# Fitting a nanobody to a DUF3148 protein

The target is a DUF3148 domain-containing protein from Cyanobacteriota: MDDLPVEVYLQPKEFLGKLKLVETPQPGQTLELEGRPYLILERRHCYHLKRGKYRLWRTVVQVQPAGDAMRWGDRWVVGDPQCAFNALSPLLRCALHPEGPCPGCPDRQPRTDRR

The starting binder is a nanobody (VHH): QVQLQESGGGLVQAGGSLRLSCAASGSIFSILYMGWYRQAPGKEREFVAGIFGDGRTPYADSVKGRFTISRDNAKNTVYLQMNSLKPEDTAVYYCAVRALVPIRGGSYSFGIPTYWGQGTQVTVSS

Predicted structure:
């Protein structure tokens, strides 16, 4: 149950804060900081030499914002979650227009399943 | 680098079936989306079918009920089963993958890159 202290930096070098994580963070995962989702791009473990042994000193992750994701129910979503083609993901917008925009999209179709 | 290997295209008579495959390989952390697109001569590339990480499978209206997309996560492979083929389905079919890959040199960008296959020809004769 010991949490891992992790320092979080926005690319290129902006310190965003610290987290305590249950599992070692890995590139490709998302994390939340102050209620906003971020994508982990890199992880560095920093060690220092103590009594002839290397010991983990810090874990640092470099992140980027997970796009313009917004809260929708119990998840983060980029784009229009009511569109049938939406990925329901903080990372991917949709199958047809990955870059958007969703307002005014000619291919928008309402989802037929609720939620 | 992500590499996509497509197979399964060819010549088939109207009403026939084909099954396309696309295998993704290379340095990949996670595949977030796999899909099929097609381009007929003189037309823009269009969406055919996709499969998201959560298993949802959107289809273009023109192929609903005739085409089925599926994936094998262990092999990083996506399939497109094409039934009741029509001459209008004649096109080069492209596999597309949206994936997280290792980042080098400290260079980062927003968004998730799309990797494209070289395409496989599907020709449906009347």
């Amino acid at each position: 149950m010991d949490d891992l202290p992790v320092e979080v930096y926005l690319q290129p070098k902006e310190f965003l804060g610290k987290l305590k994580l249950v599992e070692t963070p890995q590139p490709g995962q998302t994390l939340e900081l102050e209620g906003r989702p971020y994508l982990i791009l890199e992880r560095r473990h920093c060690y220092h030499l103590k009594r002839g042994k290397y010991r983990l000193w810090r874990t640092v992750v470099q992140v980027q914002p997970a796009g313009d994701a917004m809260r929708w129910g119990d998840r983060w979503v980029v784009g229009d979650p009511q569109c049938a083609f939406n990925a329901l993901s903080p990372l991917l917008r949709c199958a047809l227009h990955p870059e958007g925009p969703c307002p005014g999209c000619p291919d928008r179709q309402p989802r037929t399943d609720r939620r | 680098q992500v590499q996509l290997q497509e197979s399964g295209g060819g010549l088939v008579q109207a009403g026939g079936s084909l099954r396309l495959s696309c295998a993704a390989s290379g340095s990949i952390f996670s595949i977030l989306y796999m899909g099929w697109y097609r381009q007929a001569p003189g037309k823009e590339r269009e969406f055919v079918a996709g499969i998201f990480g959560d298993g949802r499978t959107p289809y273009a209206d023109s192929v609903k009920g005739r085409f089925t997309i599926s994936r094998d996560n262990a092999k990083n492979t996506v399939y497109l089963q094409m039934n009741s083929l029509k001459p209008e389905d004649t096109a080069v079919y492209y596999c597309a993958v949206r994936a997280l890959v290792p980042i080098r040199g400290g260079s980062y960008s927003f968004g998730i890159p799309t990797y494209w296959g070289q395409g496989t020809q599907v020709t449906v004769s009347s």

Numbering runs sequentially along each chain rather than following an antibody scheme. All structures and binding effects here are computed predictions, not laboratory measurements.

The site combines the target's strands, including L39, L41, E42 and Q64, with loop residues such as Q11, P27 and much of the stretch from A84 to P98. All three binder CDRs reach it, along with framework residues Y37 and F47. Replacements are always in the binder, and each variant is compared with the parent sequence, the best design up to that point.

## CDR3 and the aromatic residue in CDR2

The first variant combines L100Y, S107D and F110T in CDR3. In the parent, L100 rests on target L39, S107 grazes target Q11, and F110 lies against target P65. The predicted comparison is a tie, so the parent stays. Y100 keeps target L39, adds L91 and hydrogen-bonds to Q64, while D107 remains peripheral and T110 makes no lasting contact. Gains and losses may cancel.

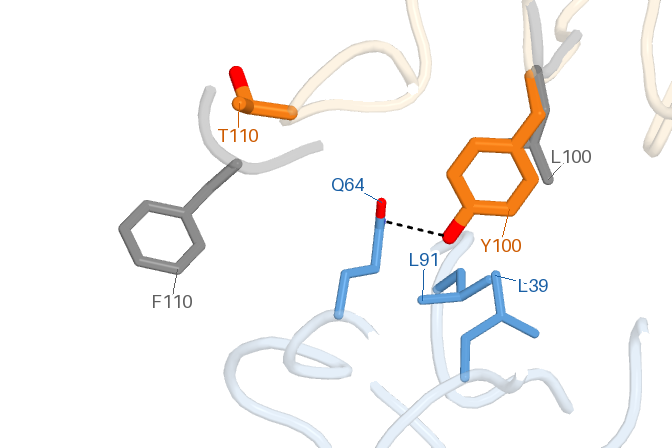
L100Y and F110T near target L39, Q64 and L91, with old side chains gray, new ones orange and target residues blue. Only one of the repeated predictions is pictured each time, with dashes for its possible hydrogen bonds; some don't hold up in repeat predictions, and the text doesn't count them.

Next come F52V and L100F. F52, in CDR2, covers target N86, A87 and A95, and L100 touches target L39. Modeling suggests that the binder loses affinity. The variant cannot be placed reliably, so its contacts are unknown, but valine may be too short to fill the ring's space.

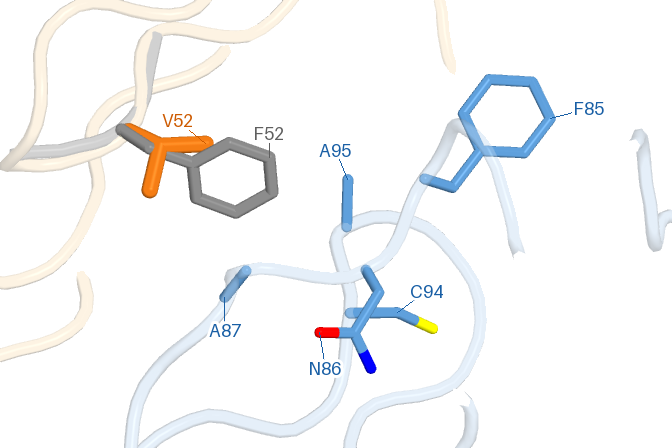
F52V overlaid on the parent's pose, near target N86, A87 and A95.

F52V returns with L32F and F110V. Besides F52's loop contacts, this affects L32 against target L92 and F110 against target P65. The combination is predicted to weaken the interaction. Again no clear binding mode emerges, and the shared F52V becomes a suspect.

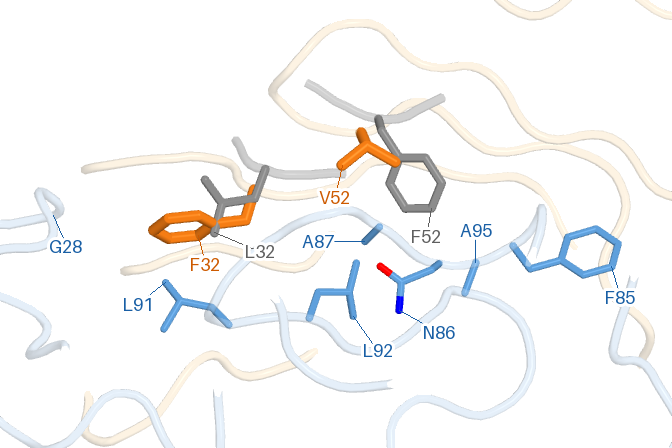
F52V and L32F near target A87, L91, L92 and A95.

## Along CDR3 and across CDR2

R98L, I103T and Y108W change three CDR3 contacts. R98 lies against target L92 and P98, I103 touches target L41, and Y108 meets target Q11 and L41 while hydrogen-bonding to E42. Swapping them in is expected to leave a weaker binder. With the placement uncertain, no single replacement can be blamed.

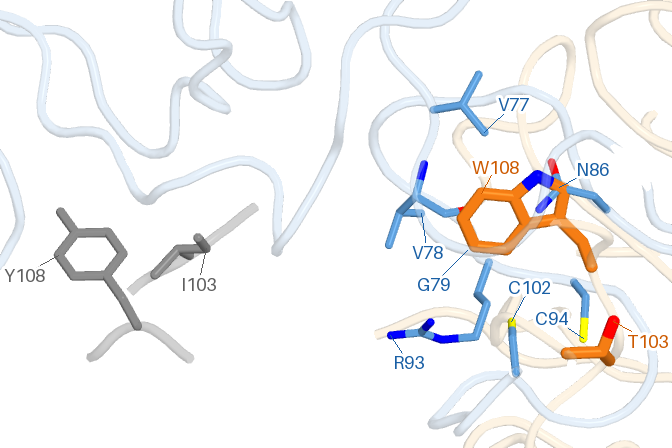
Y108W and I103T overlaid on the parent's pose, near target V77, N86 and R93.

G55D alters a CDR2 residue with no regular target contact, and F110M replaces the ring on target P65. Edited this way, the binder should bind about as strongly, and the parent is kept. Neither new residue engages the target consistently, which suggests that the P65 contact is dispensable.

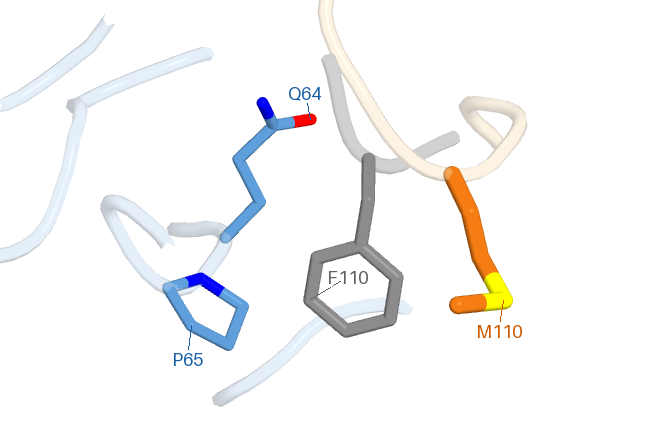
F110M beside target Q64 and P65.

F52S removes the ring over target N86, A87 and A95, while Y108F removes the hydroxyl from the residue bonded to target E42. The binder shows a predicted loss in affinity. Its position is unresolved, though shrinking F52 is once more a plausible cause.

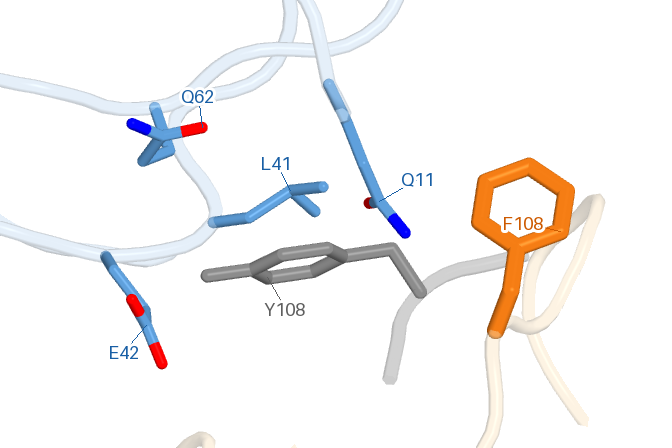
Y108F overlaid on the parent's pose, near target Q11, L41 and E42.

Another variant carries R56F, L100H and F110T. R56 hydrogen-bonds to the backbone of target N86 and A87 and leans on A87 and L88, while L100 and F110 touch target L39 and P65. The predicted advantage goes to the parent. There is no dependable model of the complex, but a phenylalanine side chain cannot supply arginine's hydrogen bonds.

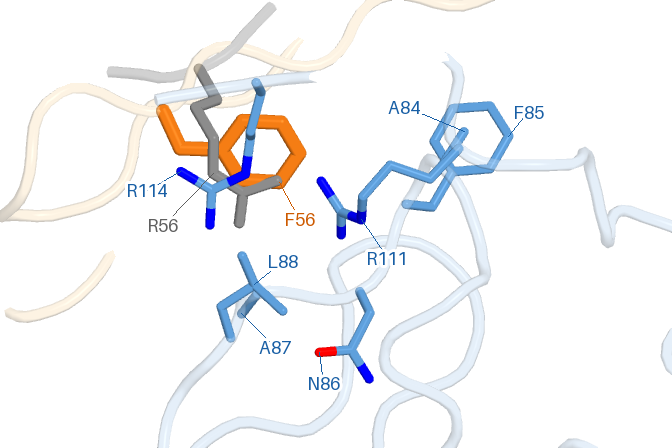
R56F near target N86, A87 and L88.

## The base of CDR3 and its surroundings

R98H, Y108K and F110M replace the residues contacting target L92 and P98, target Q11, L41 and E42, and target P65, respectively. Modeling suggests a large gain in affinity, and this variant becomes the parent.

The binder shifts its position. H98 keeps target L92 and P98 and adds a hydrogen bond to the A95 backbone. M110 reaches target L39, binder I112 picks up target L91, and K108 only brushes target L41 and E42. Histidine's compact, hydrogen-bonding ring may suit this loop, although the three replacements cannot be separated.

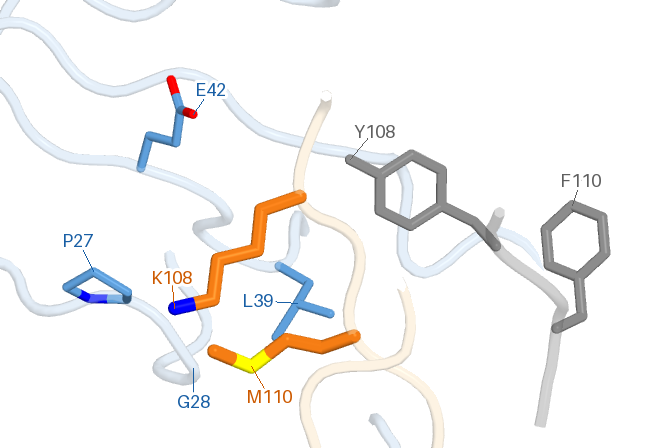
Y108K and F110M near target L39 and E42, with the old binder overlaid on the new pose.

R56W, H98M and I112V come next. R56 bonds to the backbone of target N86 and A87 but sits near the like-charged target R111. H98 bonds to target A95, and I112 touches target L91. The set is predicted to weaken the interaction greatly. No trustworthy arrangement is found, and losing backbone hydrogen bonds may outweigh any relief of charge repulsion.

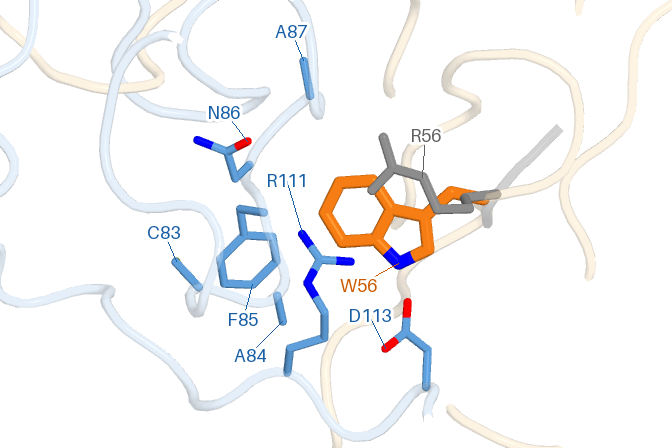
R56W overlaid on the parent's pose, near target N86, A87 and R111.

T57A and P113K change CDR2 and CDR3 residues that have no sustained contact with the target. Swapping them in gives a stronger predicted binder, which becomes the parent. Neither new side chain engages the target, but binder F29 gains target L41, and binder F52 trades target N86 for L92. The effect may be indirect, through loop shape.

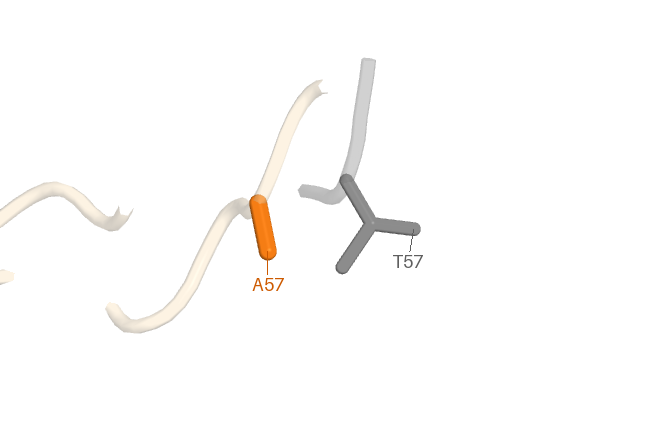
T57A, with no target residue close enough to be drawn.

I112F and T114Y put aromatic rings where I112 meets target L92 and T114 skims target P98. With these replacements, the binder is expected to bind far less strongly. The modeled complex is unreliable, so crowding near the target loop is only a possible explanation.

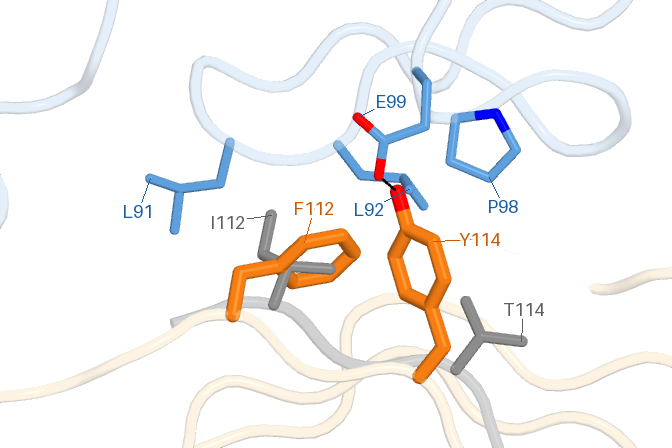
I112F and T114Y near target L91, L92 and P98.

## The strand surface and neighboring loops

F29W enlarges the CDR1 ring spanning target P27, G28, L39 and L41, while L100T shortens the residue on target L39. The binder shows a large predicted loss in affinity. W29 merely grazes target L41, T100 hardly reaches target L91, and binder I112 loses target L92. Both replacements seem to give up hydrophobic packing.

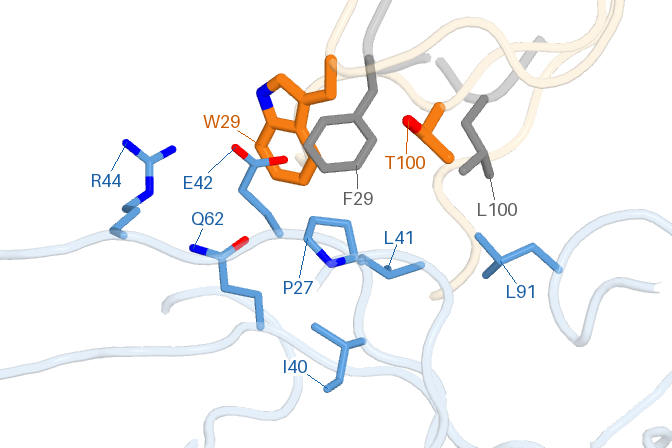
F29W and L100T near target P27, L41 and L91.

F52L and M110L follow. F52 now covers target A87, L92 and A95, and M110 rests on target L41 with a backbone hydrogen bond to Q64. The prediction strongly favors the parent. L52 loses target A87, and binder F29 loses target L41. L110 keeps the earlier contacts and adds target L39, and binder K108 forms a salt bridge with target E42, yet these do not compensate. As with valine and serine, the missing ring at 52 is a likely factor.

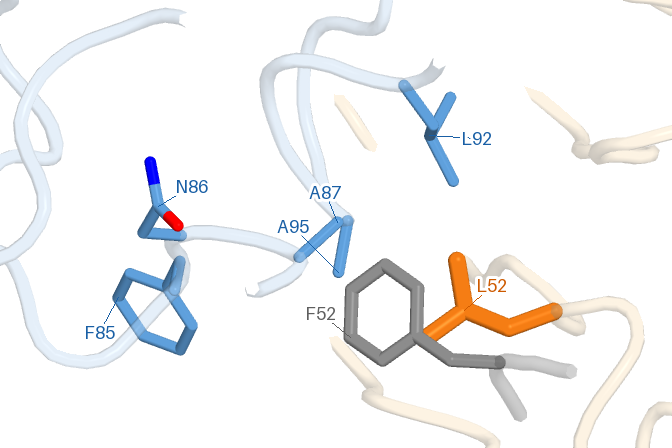
F52L near target A87, L92 and A95.

P58I replaces the proline against target F85, and M110T the methionine at target L41 and Q64. Modeling suggests that the binder loses affinity. I58 still touches target F85, and T110 keeps its contacts while adding a hydrogen bond to target Q64, so the contacts do not explain the loss.

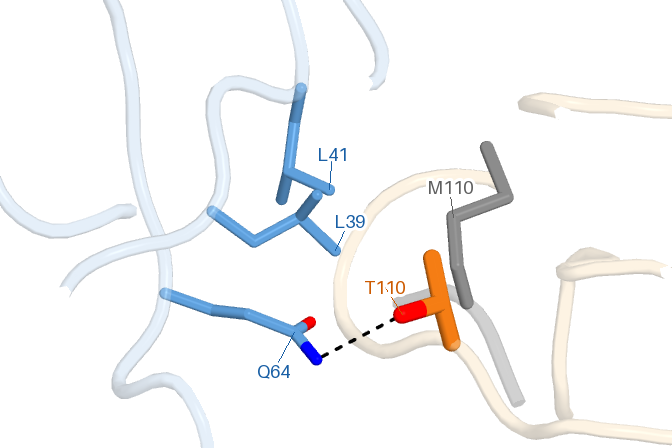
M110T near target L39, L41 and Q64.

H98T, K108P and M110F all fall in CDR3. H98 contacts target L92, A95 and P98, K108 lightly touches target Q11, L41 and Q64, and M110 holds target L41 and Q64. Together they are predicted to weaken the interaction sharply. T98 retains only target L92, losing the A95 hydrogen bond, while P108 stays marginal and F110 preserves its contacts. Binder Y33 gains target L92 as binder I112 loses it. The reduced hold at 98 is a likely contributor.

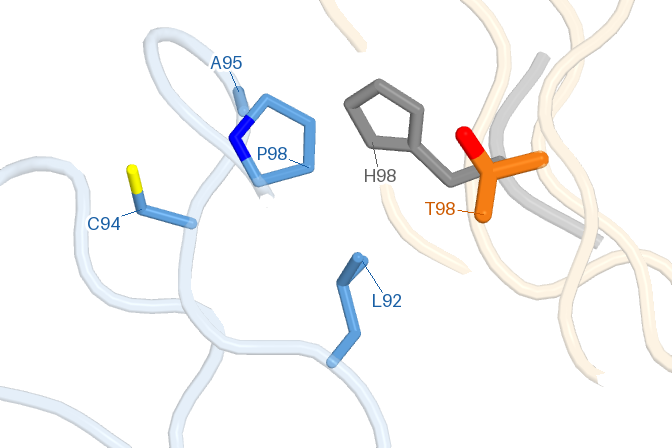
H98T near target L92, A95 and P98.

## Around target L92, L39 and F85

S109T and I112L are conservative replacements. S109 skims target Q11 and Q64, and I112 sits against target L92. Swapping them in is expected to make a stronger binder, and the variant becomes the parent. Both new residues keep the same partners, so the contacts offer no explanation, though leucine's branching may fit more comfortably.

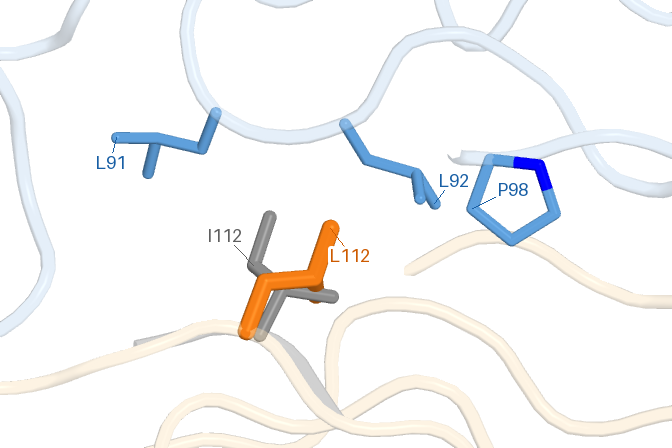
I112L near target L91, L92 and P98.

F29L, L100Q and T109Q alter the ring across target P27, G28, L39 and L41, the leucine on target L39, and a light contact with target Q11 and Q64. This binder should bind much less strongly. L29 scarcely reaches target P27 and L41, Q100 touches target L39 and L91, and Q109 disengages. Binder Y37 also loses target L96. Since tryptophan made little contact at 29 too, phenylalanine's shape probably matters.

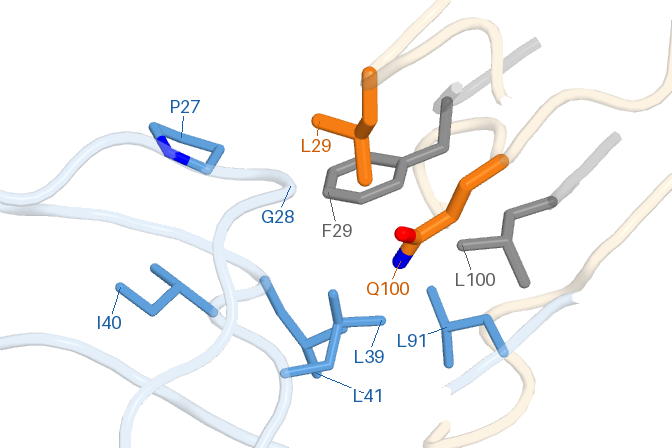
F29L and L100Q near target P27, L39, L41 and L91.

Y33G removes the side chain on target A95, and P58Q replaces the proline on target F85. The binder shows a predicted loss in affinity. G33 only grazes target L92. Q58 keeps target F85 and bonds to the A84 and F85 backbone, but binder R56 loses its bond to target N86. The missing tyrosine may be responsible, or proline may help hold CDR2 in shape.

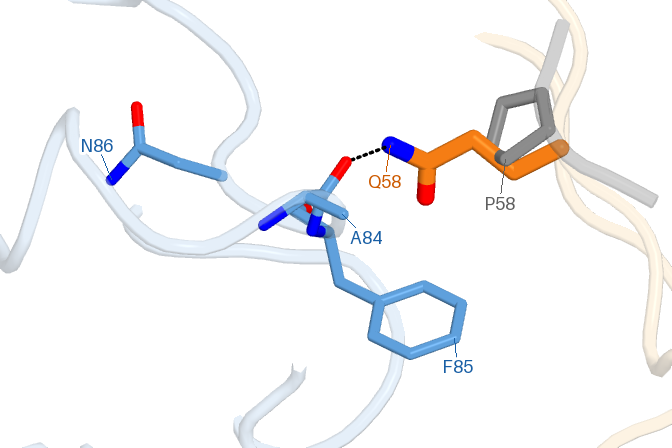
P58Q near target A84, F85 and N86.

## What this target wants

The best design carries T57A, R98H, Y108K, S109T, F110M, I112L and P113K, and is predicted to bind far better than the start: QVQLQESGGGLVQAGGSLRLSCAASGSIFSILYMGWYRQAPGKEREFVAGIFGDGRAPYADSVKGRFTISRDNAKNTVYLQMNSLKPEDTAVYYCAVHALVPIRGGSKTMGLKTYWGQGTQVTVSS

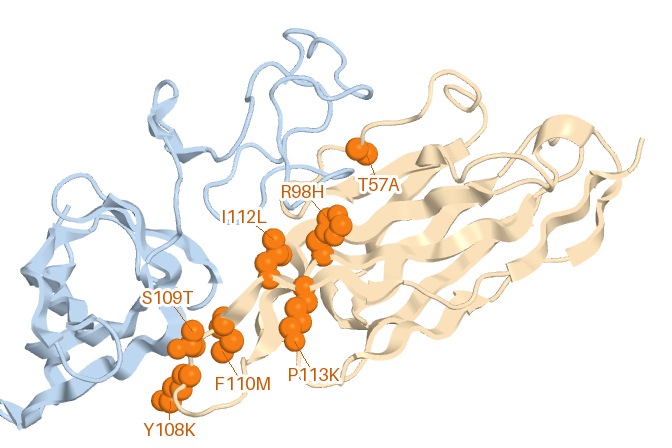
The final complex, with the target pale blue, the binder pale orange and side chains that differ from the start as orange spheres.

The predictions favor hydrophobic coverage of two patches. On the strand side, binder F29, L100 and M110 cover target L39 and L41, with F29 extending to P27 and G28. On the loop side, binder L32, Y33, F52, H98 and L112 surround target L92 and A95, while binder F47 and P58 meet target F85.

They also favor side chains that hydrogen-bond to the target's backbone: R56 to target N86 and A87, and Y37 and H98 to target A95. Binder K108 forms a salt bridge with target E42 in the final model, though its own contribution is untested.

Replacements always came in groups, so advice on individual positions is an inference. The predictions favor keeping phenylalanine at 29 and 52, arginine at 56, proline at 58, histidine at 98 and leucine at 112. They argue against shrinking F52, making R56 aromatic, or adding bulky rings at 112 and 114 together. An added hydrogen bond or salt bridge does not by itself ensure better predicted binding.